The starting design was an 80-residue helical minibinder that lay with its third and fourth helices across the strands and neighboring loops of its target, ApaG from Shewanella pealeana.

Target sequence: MNQLAASVSVDVQTAYIETQSSPDEDKYLFSYTITISNLSNEAITLKSRHWCITDADGRKSEVHGTGVVGETPTIKPNSSYEYTSGTVLETPLGVMEGSYTMVDSDGNEFEAPISAFRLSIPGLLH

Starting binder: DETRERFREVLRELQGLIKEMFKDDPESFRRLSGIAKDLIENPNVTHQQIFYLMLDILEKVPDEHKSEMFKVLKEFHKLF

Co-folded model of the target and the binder:
């Protein structure tokens, strides 16, 4: 098992973007801000992302892409990388989960999992 | 660099969409086109700046174009 996966912390904050959403057309816009922390003693480089997005009707979609926000950052030991992106759901609630493909200082690839997090309009998560 | 050129390609596409979607709203056209031009000329343009321009477009876009603009935004997030 690659010990580096356990040393990568992924923190997510989400927001519903009410003013630019269109609920009458079943369009719900969310942002998510992700902080990736490298808790290991070696540099790691983010190469790609994989998302699985499930809406409230159980419909699933996937995203595979090089980097994040047009970047393939190298995260130094005990450092963090933060970015914000967004997605559009056709329901007022959904779940995102996935992984990053990372490369360690020796050039070996490993997966850093992203625990499932909710995207929800206000008032559904009392 | 290559990422910044890809961002500028998106911005040029957005300029065309702004022209089409706001042909009957000169005030919004001038304002949004100005923002897009400023971003194209910015050598350090970011994903977040483009994302916020798309939000500004969505705020003012006529209803008949909203679905198209949501598709553009969704595709942008898939690519980047």
């Amino acid at each position: 098992m690659n010990q580096l996966a356990a040393s990568v912390s992924v923190d997510v904050q989400t927001a519903y973007i009410e003013t630019q959403s269109s609920p009458d057309e079943d369009k719900y816009l969310f942002s998510y801000t992700i902080t990736i922390s490298n808790l290991s003693n070696e540099a790691i480089t983010l190469k790609s992302r994989h998302w699985c997005i499930t809406d409230a009707d159980g419909r699933k979609s996937e995203v595979h892409g090089t980097g994040v926000v047009g970047e393939t950052p190298t995260i130094k030991p005990n450092s963090s990388y933060e970015y914000t992106s967004g997605t559009v759901l056709e329901t007022p609630l959904g779940v995102m989960e996935g992984s990053y493909t990372m490369v360690d200082s020796d050039g070996n690839e490993f997966e850093a999992p992203i625990s499932a997090f909710r995207l929800s309009i206000p008032g559904l998560l009392h | 660099d290559e990422t910044r050129e890809r961002f500028r390609e998106v911005l040029r596409e957005l300029q065309g969409l702004i022209k089409e979607m706001f042909k009957d709203d000169p005030e919004s056209f001038r304002r949004l086109s100005g923002i897009a031009k400023d971003l194209i000329e910015n050598p350090n343009v970011t994903h977040q700046q483009i994302f916020y321009l798309m939000l500004d477009i969505l705020e003012k876009v006529p209803d008949e174009h909203k679905s198209e603009m949501f598709k553009v935004l969704k595709e942008f997030h898939k690519l980047f």

In binder helix 3, H47 rested on target V69 and S85, and L55 and L58 on target Q20. Helix 4 set F70 among target S21, S22, K27 and V88, L73 against target L29, and H77 against target G86. At the chain ends, T3 met target G70 and F80 paired its backbone with target V69. All structures and outcomes here are predictions, with no binding experiments behind them.

The first mutant, D56->A with K78->D, was predicted to destabilize the complex greatly. D56 had no lasting target contact, whereas the K78 backbone had hydrogen-bonded to target R49. No reliable pose emerged, and neither mutation could be blamed individually.

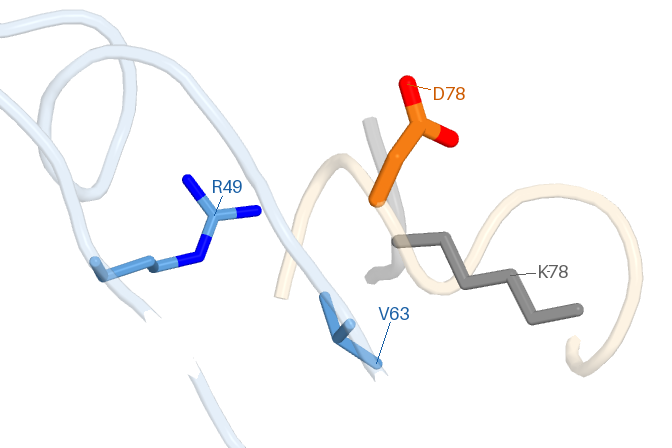
K78->D near target R49 and V63, with the old side chain gray, the new one orange and target residues blue. The close-ups each come from a single predicted structure, whose polar contacts are dashed; the text goes by what most predictions agree on, which may be fewer bonds.

Combining H47->T, K74->F and F80->I gave a large predicted loss. H47 and F80 had both engaged target V69, while K74 grazed target V88. Smaller residues may have covered target V69 poorly, but the new placement was too uncertain to tell.

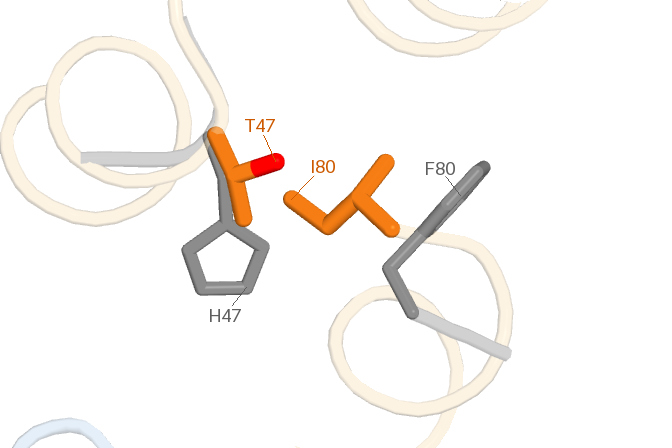
F80->I and H47->T, with the old binder overlaid on the new pose.

Q48->E alone was computed to be probably unfavorable. Neither side chain at this helix 3 position held a steady target contact. Elsewhere, L55 let go of target Q20, perhaps outweighing new contacts from S67 to target E25 and K78 to target V63.

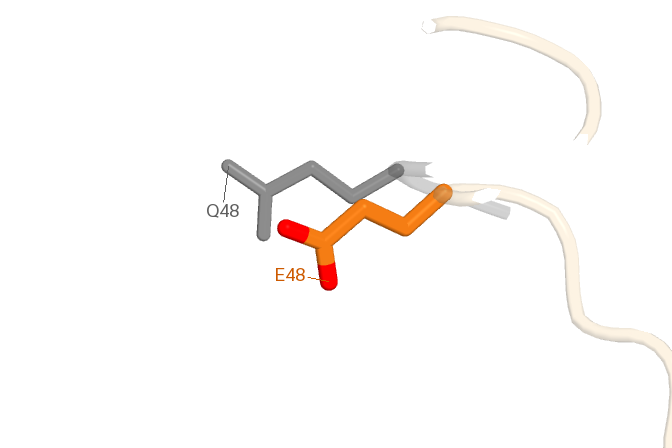
The binder's Q48->E mutation.

H47->D with F70->E had a roughly neutral predicted effect. Both rings had lain against the target, neither carboxylate kept those contacts, and the binder adopted a different pose. The result therefore said little about tolerance for charge in the original pose, and the starting design remained the current lead.

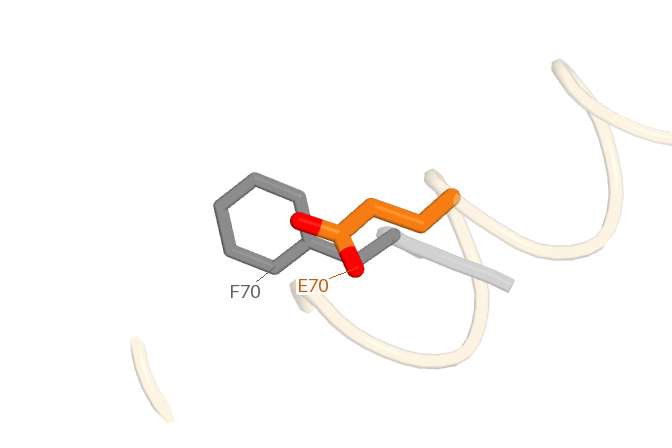
F70->E, with the old binder superimposed on the new pose.

Pairing Q48->E with K78->D was predicted to stabilize the complex greatly, and this mutant became the current lead. E48 stayed off the interface. D78 kept the backbone hydrogen bond to target R49 and added contact with target V63, while L73 reached target T87. A negative charge near the target's arginine plausibly suited the site better than lysine, although it had not been enough alongside D56->A.

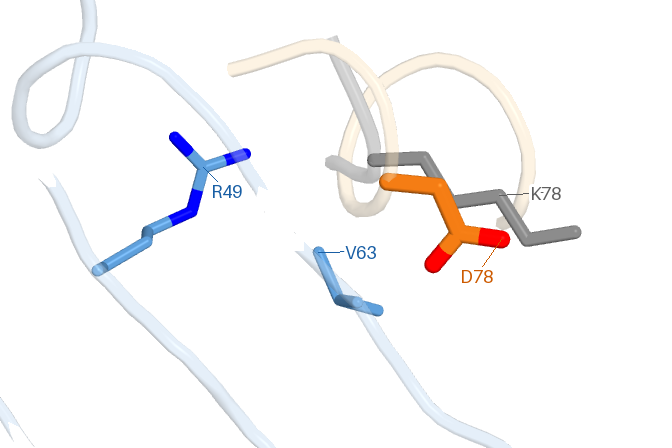
K78->D beside target R49 and V63.

H47->F plus L73->I left predicted stability about unchanged. F47 covered target V69 and S85 as histidine had, while I73 traded target L29 and T87 for target V88. Gains elsewhere, including F51 against target I17, came with loss of the L55 backbone bond to target Q20.

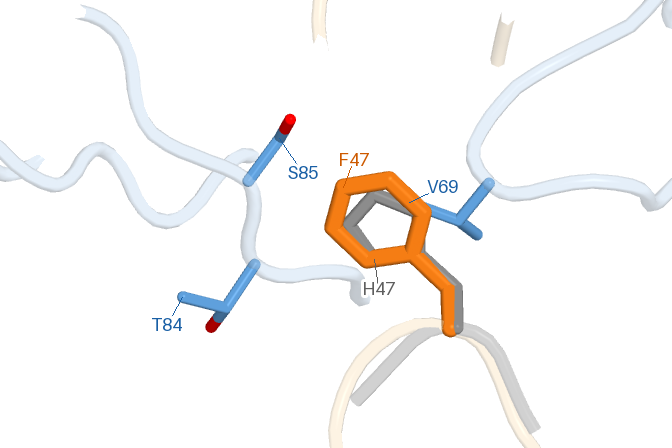
H47->F with target V69, T84 and S85.

L55->S was expected to hurt badly. Leucine had lain against target I17 and Q20, whereas serine offered only a hydrogen bond to the latter. H47, F51 and L58 also lost contacts, suggesting that the leucine's nonpolar bulk helped seat all of helix 3.

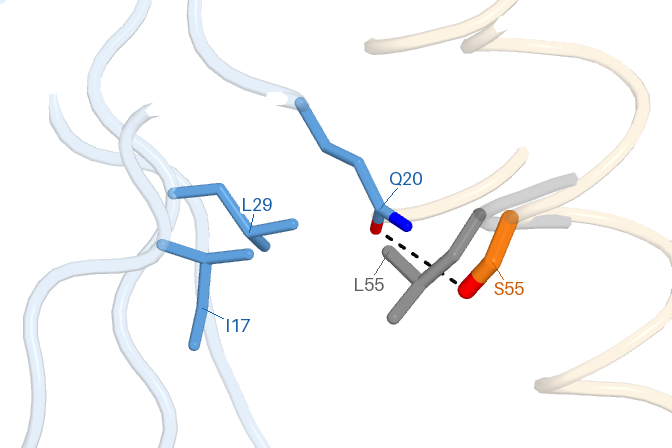
L55->S with target I17, Q20 and L29.

T3->N, in helix 1, was computed to be neutral. Asparagine stayed against target G70 and added a hydrogen bond to its backbone, but D78 lost touch with target V63. The two effects may have cancelled.

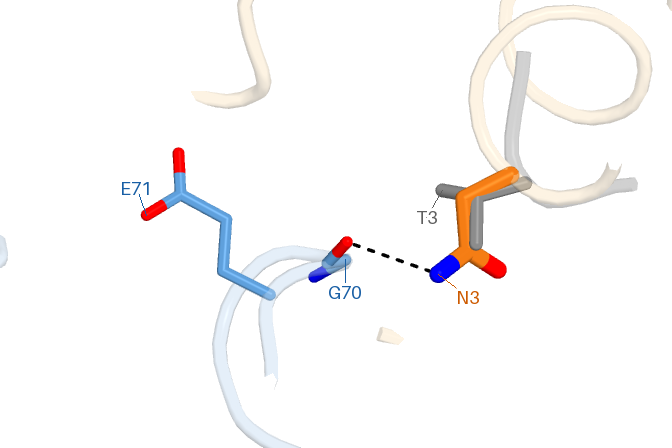
T3->N beside target G70 and E71.

D63->N produced a predicted gain and was carried into the current lead. Both side chains at this helix 4 position only brushed target E25, so the contacts did not explain it. Removing a negative charge near that glutamate may have eased repulsion.

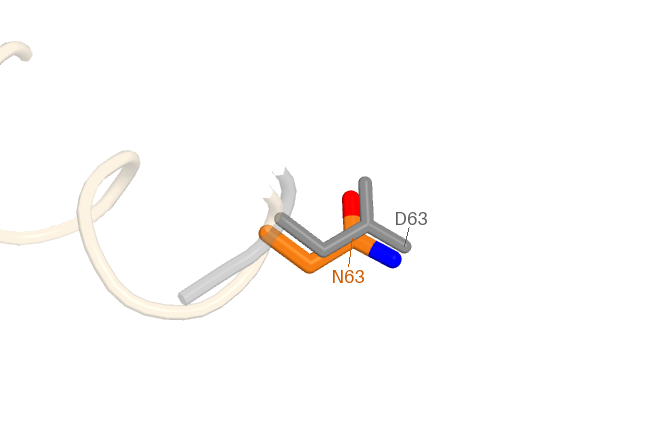
The binder's D63->N mutation.

For F7->Y, F70->M and K74->E together, the predicted effect was strongly negative. F7 had been peripheral, but F70 had nestled among target S21, S22, K27 and V88, with K74 also on target V88. Disruption of that patch was plausible, though no dependable pose showed it.

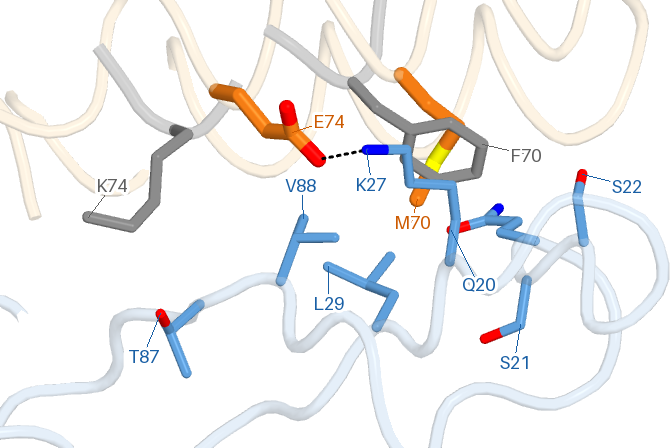
F70->M and K74->E amid target residues including S21, S22, K27 and V88.

The mutant with F51->L, L58->R and F70->D was computed to be highly unfavorable. F51 had covered target G86, L58 target Q20, and F70 the patch around target S21. The binder could not be placed reliably, perhaps because two nonpolar contact residues became charged at once.

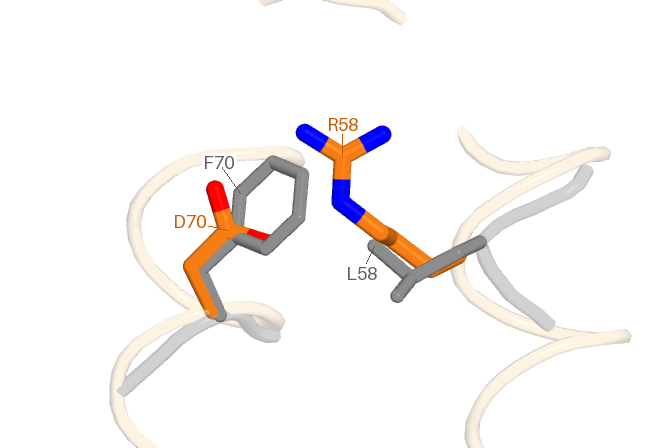
F70->D and L58->R, with the old binder overlaid on the new pose.

L55->M with K74->H brought a large predicted loss. Leucine had touched target Q20 and L29, and lysine target V88. Methionine is still nonpolar but differently shaped, and histidine lacks lysine's long aliphatic stem. Without a trustworthy pose, either could have been responsible.

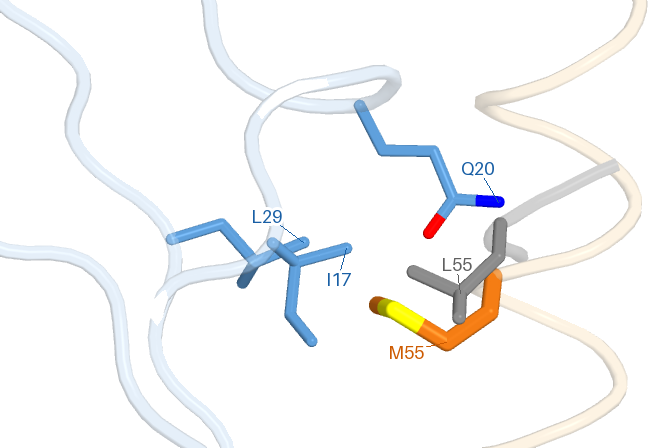
L55->M with target I17, Q20 and L29.

K66->R, F70->W and D78->R were together predicted to destabilize the complex severely. K66 had only skimmed target S22 and E25. Tryptophan might have crowded the F70 site, and R78 might have repelled target R49, but the new arrangement remained unresolved.

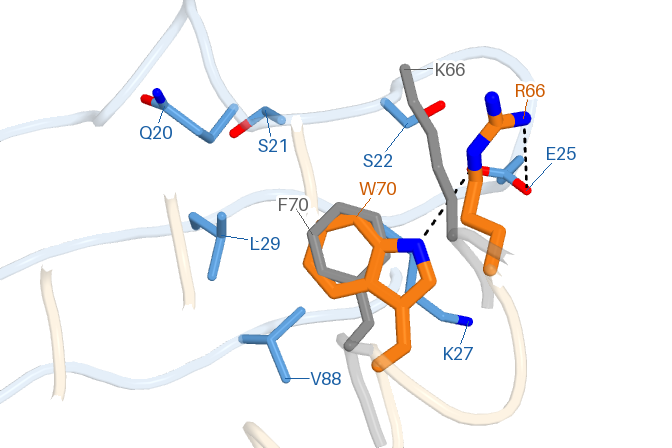
F70->W and K66->R near target S21, S22, E25, K27 and V88.

H65->F, L73->I and D78->K made little predicted difference and were not kept. Position 65 stayed clear of the target, and I73 again moved to target V88. K78 retained the backbone bond to target R49 but lost target V63, a loss possibly offset by a new hydrogen bond from H77 to target T87.

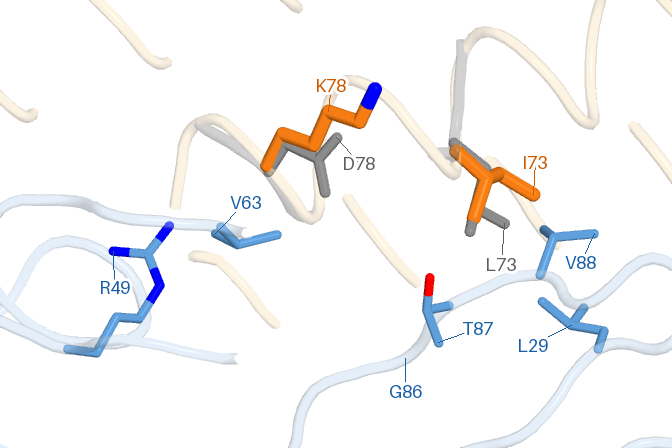
L73->I and D78->K with target L29, R49, V63, T87 and V88.

The combination of E59->Q, H77->Q and L79->V was expected to hurt considerably. H77 had hydrogen-bonded to target Y32 and lain against target Y32, G86 and T87, whereas Q77 met target V63 instead. Position 59 stayed marginal, and V79 gained a backbone bond to target R49. The binder shifted, pulling H47 off target V69 and S85, so the H77 ring may have helped hold the pose.

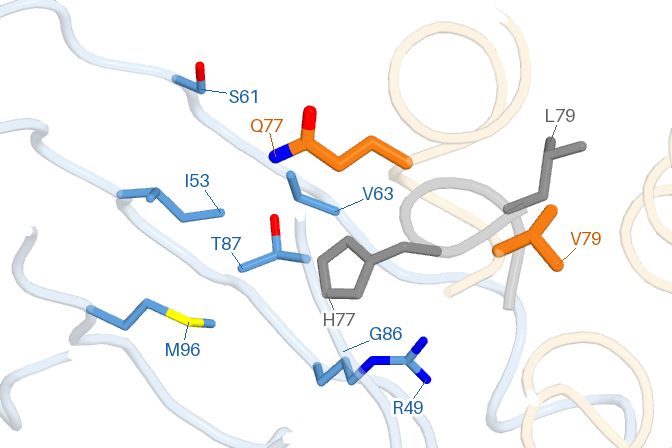
H77->Q and L79->V among target residues including R49, V63, G86 and T87.

H47->F with E59->K had a strongly negative predicted effect. F47 kept the histidine's partners, while K59 pressed against target Q20, which glutamate had hardly reached. Despite new contacts elsewhere, L73 lost target L29 and T87. Since F47 had been tolerated earlier, lysine was the likelier cause, though it was not tested alone.

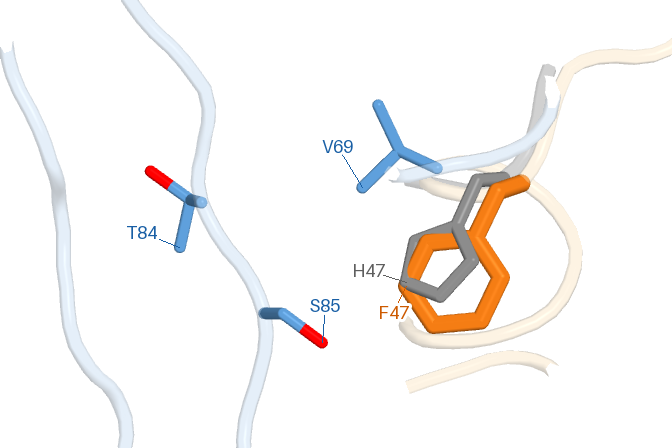
H47->F near target V69, T84 and S85.

The single reversion D78->K gave a large predicted loss. The backbone bond to target R49 survived, but contact with target V63 went, H77 came away from target Y32 and T87, and L73 exchanged target T87 for V88. This isolated the value of aspartate in the current lead, perhaps through both charge and the seating of helix 4. The companion mutations H65->F and L73->I had apparently masked that cost earlier.

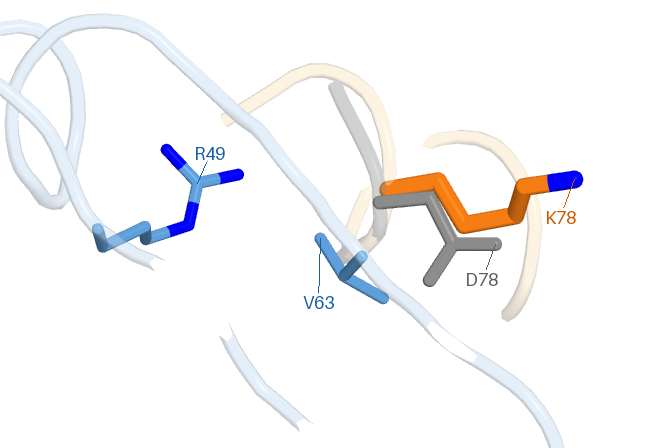
D78->K beside target R49 and V63.

R30->K, H47->F and L79->A were together computed to be favorable and became the current lead. Position 30, in helix 2, stayed off the target, F47 retained target V69 and S85, and A79 grazed target R49 as leucine had. F80 newly settled against target V69. Better burial of that valine could explain the gain, but no single mutation could be credited.

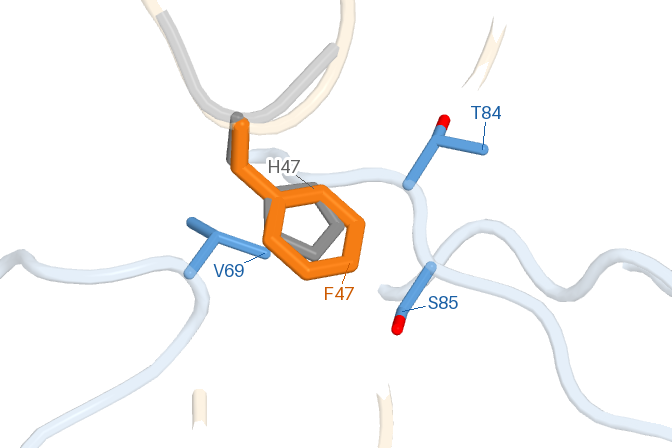
H47->F alongside target V69, T84 and S85.

That mutant was the best design overall, with a large predicted gain over the start. It carried R30->K, H47->F, Q48->E, D63->N, K78->D and L79->A.

Final binder: DETRERFREVLRELQGLIKEMFKDDPESFKRLSGIAKDLIENPNVTFEQIFYLMLDILEKVPNEHKSEMFKVLKEFHDAF

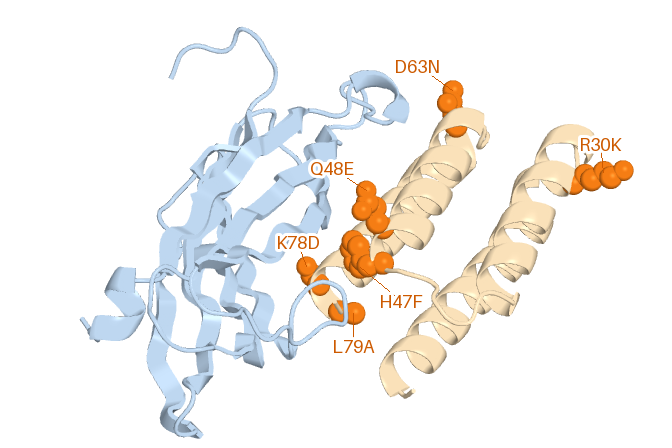
The final complex, with the target pale blue, the binder pale orange and side chains that differ from the start as orange spheres.

For this target, the predictions favored a largely nonpolar face on two binder helices. In helix 3, that meant a ring at 47 over target V69 and S85, F51 against target I17 and G86, and leucines at 55 and 58 against target Q20. In helix 4, it meant F70 between target S21, S22, K27 and V88, L73 on target L29 and T87, K74 on target V88, and H77 hydrogen-bonded to target Y32. T3 and F80 completed the interface at target G70 and V69.

At the edges, the predictions favored aspartate at 78, near target R49 and V63, and neutral asparagine at 63, near target E25. The clearest things to avoid were serine at 55 and a lone return to lysine at 78. Replacing F70, K74 or H77 also looked risky, although that evidence came only from combined mutations, and one F70 mutant broke even in a different pose.